Reading mutations in a minibinder against a YdhR family protein

The target is a YdhR family protein from Actinomycetes: MYVSLVVWDLTESDATVESLRHYLSDYAVDAYSTLEGMRLKAWFSNPDKQIWGAIYLWDALGNMDGPSKVSRAIELIGYPPTSSGIFELEATAEGHSAYAVLSGLGNALAGKRGAGGQAPPAAQEVARRAP

The starting binder is: QTLLELYPEVIAFLRKHGFHKHARSLQRQYEAVKAEIAQNPDDLPQQEFDKQYLQEYFNIMKRKAAQ

Here is the predicted structure of the unmutated complex.
Amino acid sequence: MYVSLVVWDLTESDATVESLRHYLSDYAVDAYSTLEGMRLKAWFSNPDKQIWGAIYLWDALGNMDGPSKVSRAIELIGYPPTSSGIFELEATAEGHSAYAVLSGLGNALAGKRGAGGQAPPAAQEVARRAP
Amino acid sequence: QTLLELYPEVIAFLRKHGFHKHARSLQRQYEAVKAEIAQNPDDLPQQEFDKQYLQEYFNIMKRKAAQ
Repeated sequence: MYVSLVVWDLTESDATVESLRHYLSDYAVDAYSTLEGMRLKAWFSNPDKQIWGAIYLWDALGNMDGPSKVSRAIELIGYPPTSSGIFELEATAEGHSAYAVLSGLGNALAGKRGAGGQAPPAAQEVARRAP
Repeated sequence: QTLLELYPEVIAFLRKHGFHKHARSLQRQYEAVKAEIAQNPDDLPQQEFDKQYLQEYFNIMKRKAAQ
């Protein structure tokens, strides 16, 4: 499993944290929920520093092309992410949760729990696309 | 095509079509990416990830220029 991170510095964009909040509530949260192999997406900001970004949990590297099908973030902001990263997922823990949906995932936990989490559907490298 | 080859192509396209603010922003990103790759030249998954975003941006700007 993998983690990806994307961050924008909005200082040269016409987009604002406020306009991007409307994009989330009106469209993006629902659109991203349809992506295959995405376990979680969390959007974040720092309004005072004009920072916008997101972190993703992916089943496989081949799933990471999925955002290109639904994202409007690059078009709204007017440039690609100013910072990004790809990481292996080492472990997850959920706090005081009624049910553990995302707990017990990652390289550090796989051997300990007899392959914790569910076996995902085959995540295929169907085609590589621009994000 | 490499990420470091794609950046100059996109910047040149933006300048040619009058997207000067966009070209200045992308030029700054390009300088930062060059420095990062110089420090981590073997991080090919990261370079491919960044190239996918840059290609998506290029496609958007091509559509805008055609309108």

All structures and binding outcomes here are computational predictions, not measurements.

The starting binder is the first template. Its Gln52 grazes target Asp65, Tyr53 meets target Val6, Ile74 and Pro81, and Tyr57 covers target Ile74 and the Gly78 to Pro80 loop. Is the Gln52Met, Tyr53Asn, Tyr57Phe mutant predicted to bind better? No, far worse, with no reliable bound structure. Losing the ring at binder position 53 may empty a hydrophobic patch, but the three effects cannot be separated.

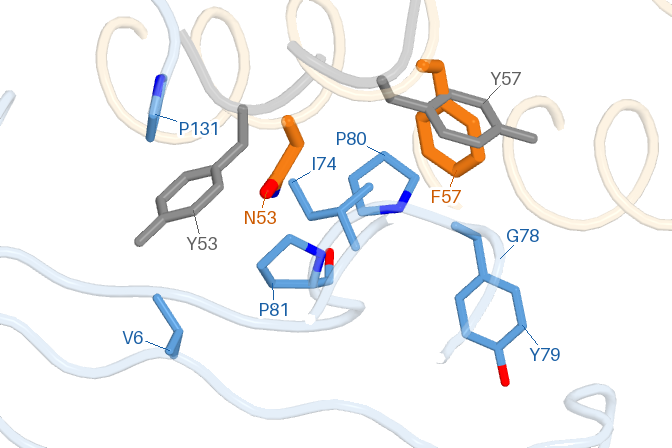
Tyr57Phe and Tyr53Asn are overlaid on the template's pose near target Val6, Ile74 and Pro80, with old side chains gray, new ones orange and target residues blue. The close-ups each come from a single predicted structure, whose polar contacts are dashed; the text follows the consensus of the predictions, so the two can differ.

In helix 3, binder Phe49 touches target Ser4, Val6, Met64, Ser84 and Ile86, while binder Gln52 is peripheral. Do Phe49Trp and Gln52Phe improve on the template? No, predicted binding is on par. Trp49 keeps only target Met64 and Ile86, and Phe52 meets target Asp65. Binder Tyr53 and Glu56 leave target Ile74, perhaps offsetting any benefit from the added bulk.

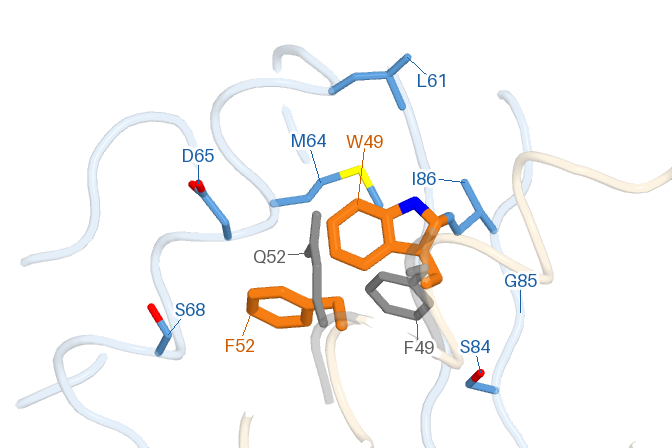
Phe49Trp and Gln52Phe appear with target Met64, Asp65 and Ile86.

Could Phe49Gln and Gln52Arg, at the same sites near target Met64 and Asp65, give a tighter hold? Yes, the predicted hold is tighter, and this mutant becomes the template. Gln49 touches target Met64 and Ile86, Arg52 lies against target Asp65, and binder Gln46 gains target Gly85. A positive charge near the aspartate may help, although no salt bridge appears.

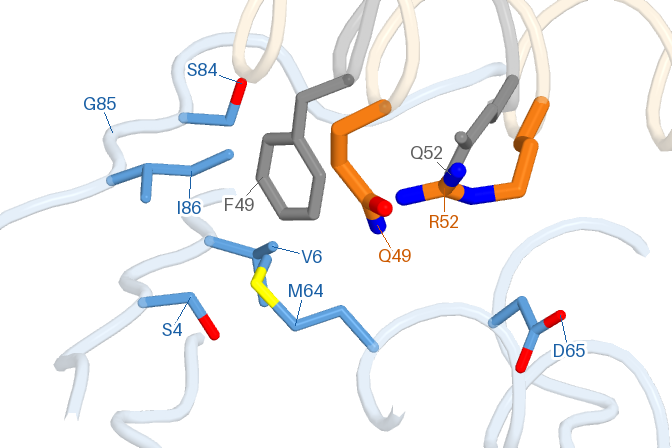
Phe49Gln and Gln52Arg appear with target Met64, Asp65 and Ile86.

Binder Arg28 forms a salt bridge with target Glu12, Gln46 hydrogen bonds to target Ser84 and the Ile86 backbone, and Glu56 touches target Ile74. Do Arg28Ala, Gln46Arg and Glu56Ser favor binding or disfavor it? They are predicted to disfavor it. The bridge disappears, Arg46 engages only target Ser84, and Ser56 scarcely reaches target Ile74. Several small losses probably add up.

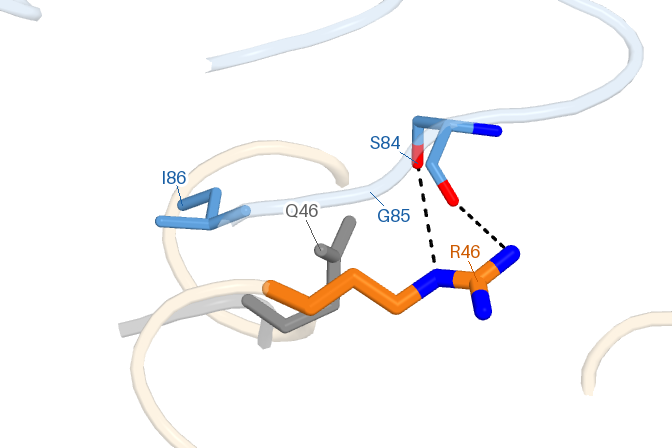
Gln46Arg is shown beside target Ser84, Gly85 and Ile86.

Binder Gln29 hydrogen bonds to the target's Pro80 backbone, and binder Asp50 to target Ser84. Do Gln29Tyr and Asp50Gly enhance binding? No, they reduce predicted binding. Tyr29 rests on target Thr82, but both hydrogen bonds are gone. That loss could explain the result, and flexible glycine may also destabilize helix 3.

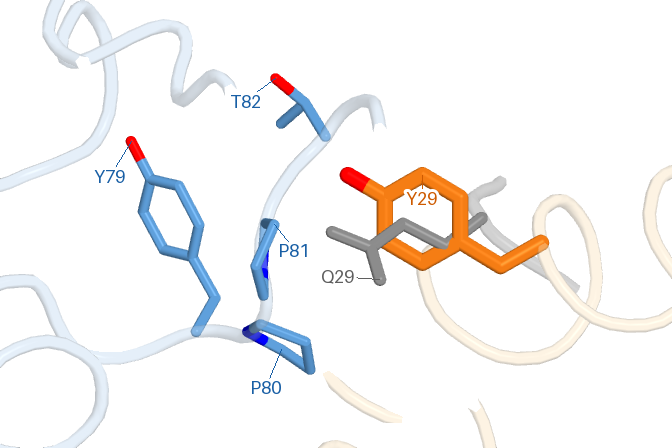
Gln29Tyr is shown beside target Pro80 and Thr82.

Binder His22 brushes target Gly78, Arg52 meets target Asp65, and Tyr53 spans target Val6, Ile74 and Pro81. Is the His22Thr, Arg52Ala, Tyr53His mutant predicted to be the better binder? No, it is predicted to be worse. Thr22 and Ala52 make no lasting contact, and His53 misses target Val6. A smaller, more polar ring probably suits this patch less well, though losing the arginine may contribute.

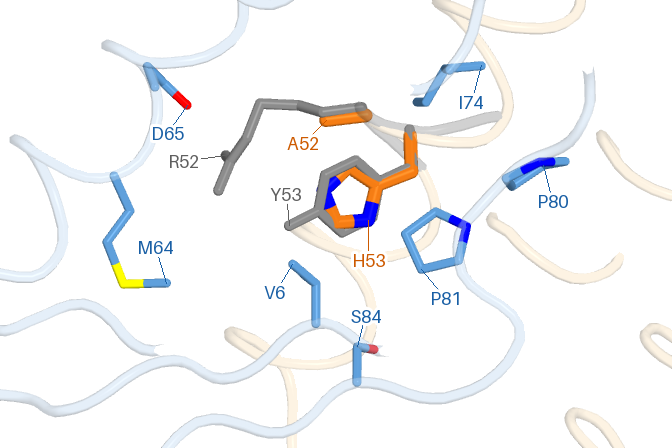
Tyr53His and Arg52Ala appear with target Val6, Asp65, Ile74 and Pro81.

Binder Gln46 bonds to the target strand at Ser84 and Ile86, Tyr53 covers the hydrophobic patch, and Ile60 leans on target Ile74 and Glu75. Are Gln46Asn, Tyr53Ile and Ile60Lys an improvement? No, the prediction is a large step backward, and the binder's placement becomes uncertain. A shortened amide, a missing ring and a charge beside target Ile74 are all plausible causes.

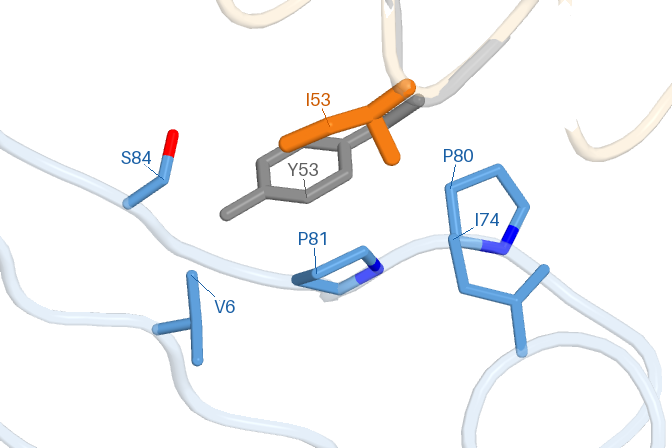
Tyr53Ile is shown with target Val6, Ile74 and Pro81.

In helix 2, binder Arg28 pairs with target Glu12, and Gln29 bonds to the target's Pro80 backbone. Could Arg28Ala and Gln29Ile tighten the hold? No, the modelled hold stays similar. Target Glu12 loses its bonds to binder positions 25 and 28, while Ile29 nestles against target Tyr79, Pro80 and Thr82. Nonpolar contact seems to compensate for the polar losses.

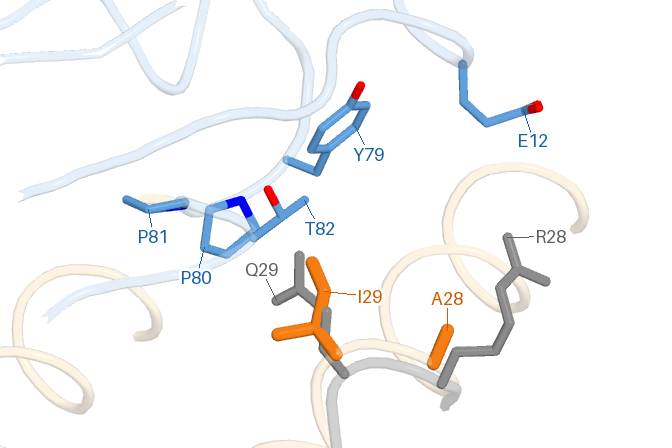
Gln29Ile and Arg28Ala appear with target Glu12, Tyr79, Pro80 and Thr82.

Arg28Leu and Glu56Arg replace binder residues that touch target Glu12 and Ile74, respectively. Does the pair favor binding or disfavor it? The prediction disfavors it. Leu28 finds no stable partner, Arg56 turns to target Ser68, and binder Arg52 leaves target Asp65. Here the new contacts apparently fail to repay the lost salt bridge and packing.

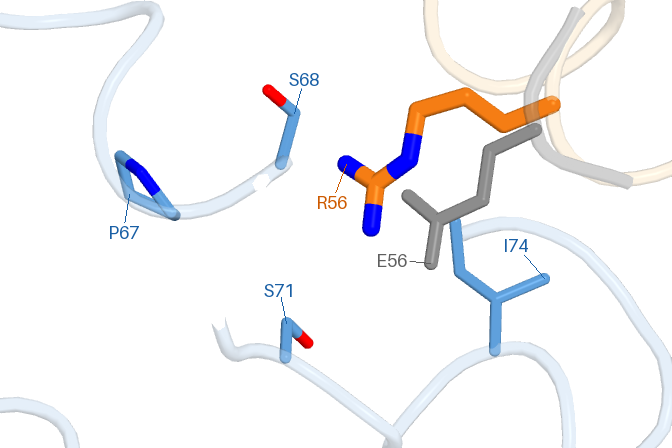
Glu56Arg is shown near target Ser68, Ser71 and Ile74.

Binder Pro45 sits against target Leu61, and Gln49 against target Met64 and Ile86. Do Pro45Ala and Gln49Arg enhance binding? No, computed binding is essentially unaltered. Ala45 loses contact and Arg49 keeps only target Ile86, but binder Lys21 gains a salt bridge to target Asp14. Gains and losses across the interface may cancel.

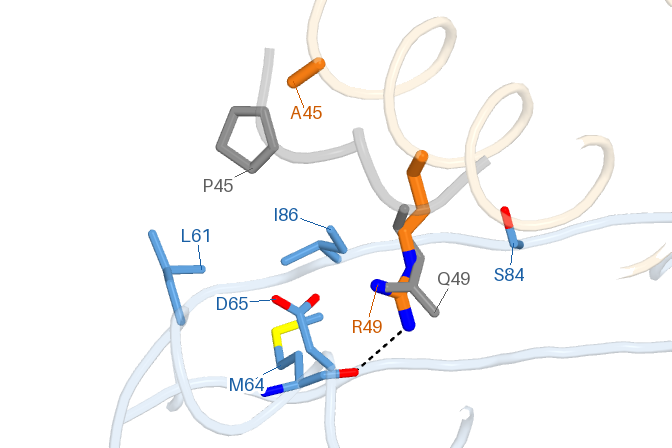
Gln49Arg and Pro45Ala appear with target Leu61, Met64 and Ile86.

His22Gln alters a marginal contact with target Gly78, and Gln49Leu a contact with target Met64 and Ile86. Is this mutant predicted to bind better? No, comparably. Gln22 makes no persistent contact, and Leu49 keeps both neighbors, suggesting that binder position 49 gains little from being hydrophobic.

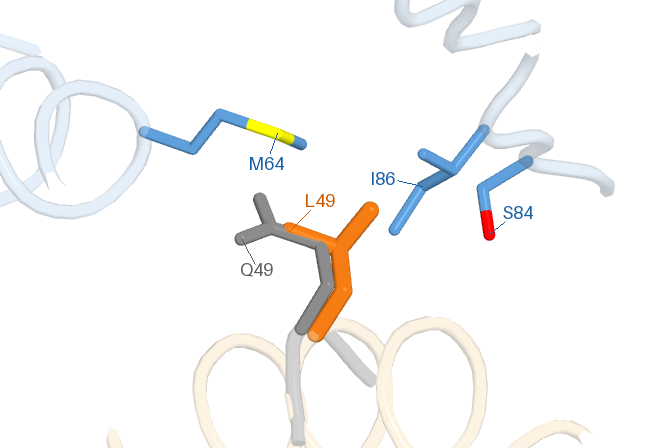
Gln49Leu is shown beside target Met64, Ser84 and Ile86.

Binder Leu26 rests on target Pro80, and Ile60 on target Ile74 and Glu75. Do Leu26Tyr and Ile60Thr improve on the template? No, predicted binding falls sharply, leaving no dependable complex to inspect. Tyrosine may crowd the target loop, or threonine may cover the target helix too poorly.

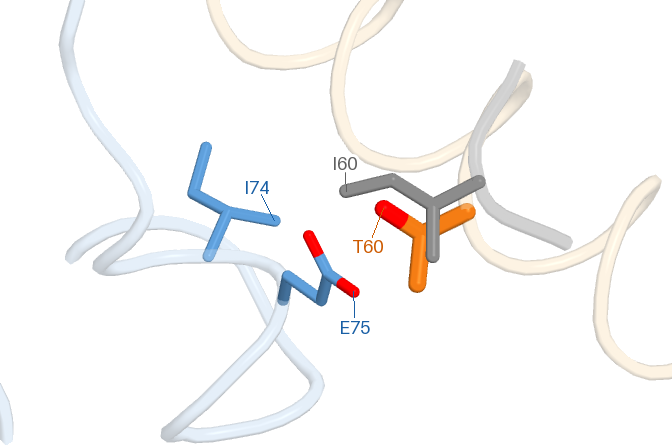
Ile60Thr is shown beside target Ile74 and Glu75.

Could Arg28Asn and Glu56Phe, replacing partners of target Glu12 and Ile74, give a tighter hold? No, the expected hold is far looser, and no trustworthy arrangement emerges. Asparagine cannot form the salt bridge, but alanine there was tolerated alongside Gln29Ile, so the bulky Phe56 may share the blame.

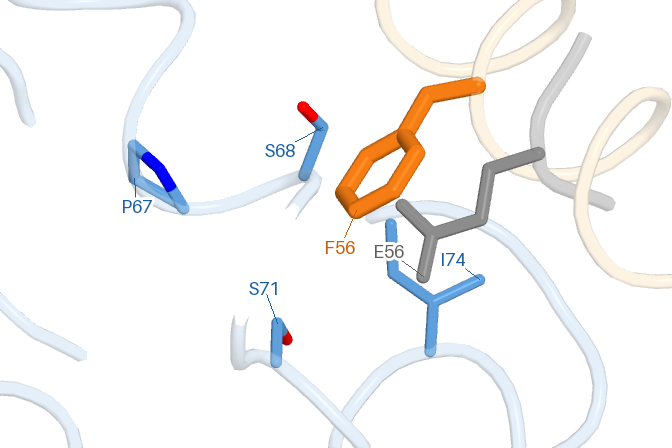
Glu56Phe is shown near target Ser68, Ser71 and Ile74.

Binder Gln29 bonds to the target's Pro80 backbone, while Tyr57 contacts target Ile74, Tyr79 and Pro80. Do Gln29Val and Tyr57Phe favor binding or disfavor it? They are predicted to favor it, and both enter the template. Val29 meets target Tyr79 and Thr82, and Phe57 adds target Gly78 to the ring's contacts. The tyrosine made no hydrogen bond to the target in the preceding template, so a plain ring may fit better, though valine could also contribute.

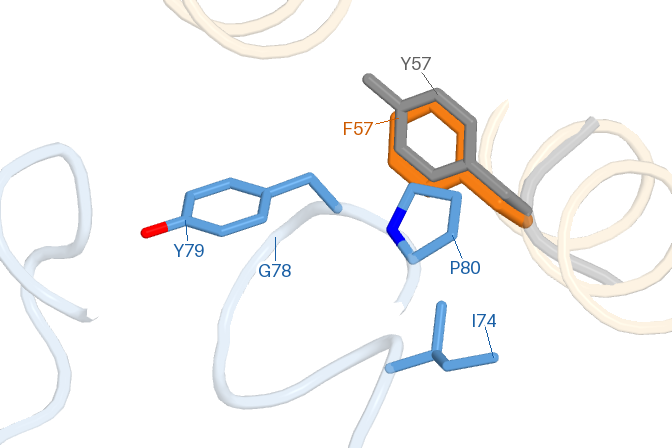
Tyr57Phe is shown with target Ile74, Gly78, Tyr79 and Pro80.

Binder Ser25 now touches target Tyr79, Leu26 touches target Pro80, and Val29 touches target Tyr79 and Thr82. Do Ser25Ile, Leu26Ile and Val29Gln enhance binding? Yes, predicted binding rises greatly, making this mutant the template. Ile25 spans target Glu12 and Tyr79, Ile26 keeps target Pro80, and Gln29 regains its backbone hydrogen bond. Fuller packing around a restored polar link is a likely explanation, with no single mutation isolated.

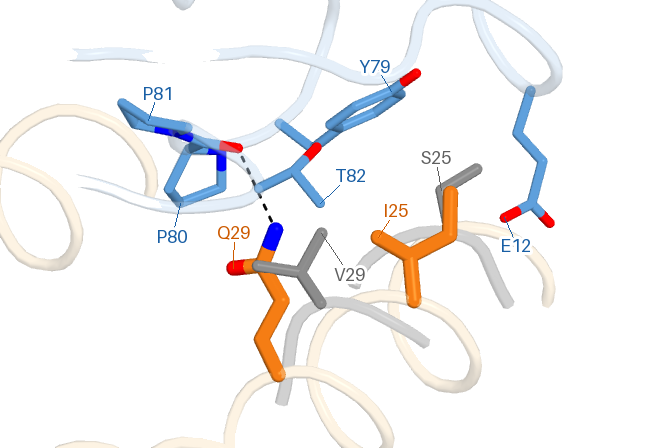
Val29Gln and Ser25Ile appear with target Glu12, Tyr79 and Pro80.

Binder Ile25 lies against target Glu12 and Tyr79, and Arg52 against target Asp65. Is the Ile25Glu, Arg52Tyr mutant predicted to bind better? No, much worse. Glu25 retains only target Tyr79, and Tyr52 shifts to hydrogen bond with target Ser68. Both mutations make the binder more negative near acidic target residues, which probably hurts.

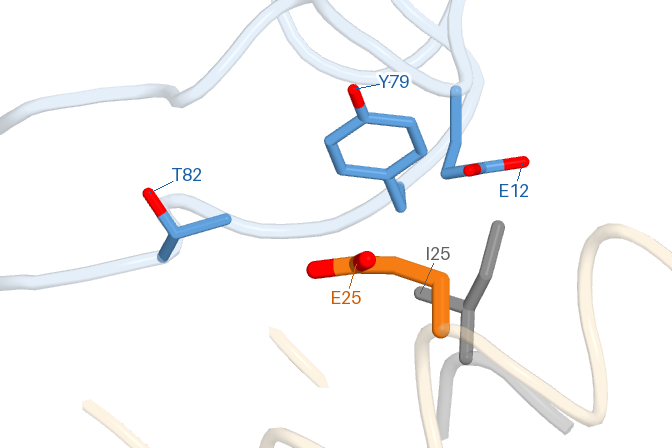
Ile25Glu is shown beside target Glu12, Tyr79 and Thr82.

Binder Asp50 hydrogen bonds to target Ser84, and Leu54 only skims target Pro80. Are Asp50Phe and Leu54Ala an improvement? No, predicted binding is on par, so the template stays. Phe50 hardly reaches target Ser84, and Ala54 makes no sustained contact. The aspartate's bond appears dispensable here, hinting that the Gln29Tyr, Asp50Gly mutant suffers for other reasons.

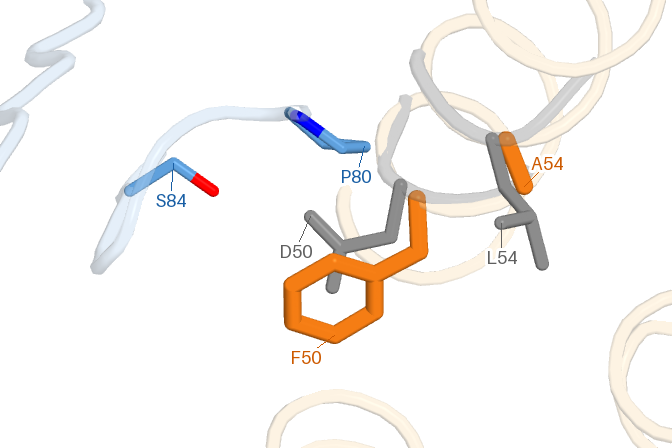
Asp50Phe and Leu54Ala appear with target Pro80 and Ser84.

The best design carries Ser25Ile, Leu26Ile, Phe49Gln, Gln52Arg and Tyr57Phe, and is predicted to bind far better than the start: QTLLELYPEVIAFLRKHGFHKHARIIQRQYEAVKAEIAQNPDDLPQQEQDKRYLQEFFNIMKRKAAQ

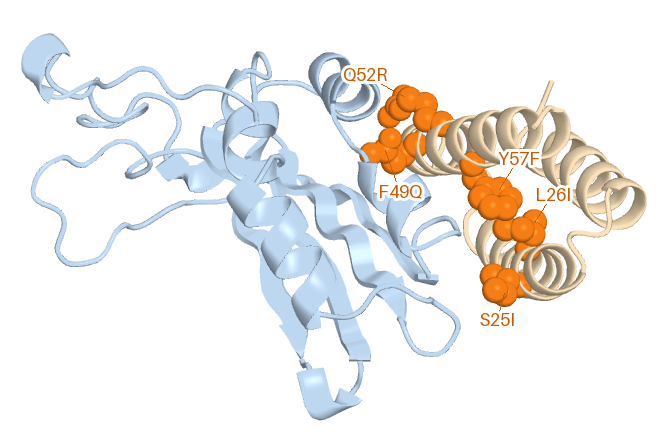
The final complex shows the target in pale blue and the binder in pale orange, with side chains that differ from the start as orange spheres.

The predictions favor a hydrophobic center, with binder Tyr53, Phe57 and Ile60 covering target Val6, Ile74 and the Gly78 to Pro81 loop, and binder Ile25 and Ile26 meeting that loop from helix 2. Around it, they favor glutamines at binder positions 29 and 46 to bond with the target backbone, binder Lys21, Arg24 and Arg28 near target Glu12, and binder Arg52 near target Asp65. Binder position 49 accepts varied side chains, and position 29 also tolerates valine or isoleucine.

Because the mutations come in groups, the warnings are inferences. On the binder, the predictions discourage shrinking Tyr53, making position 60 polar, putting a large ring at 26, replacing Glu56, and placing an acid at 25 beside target Glu12.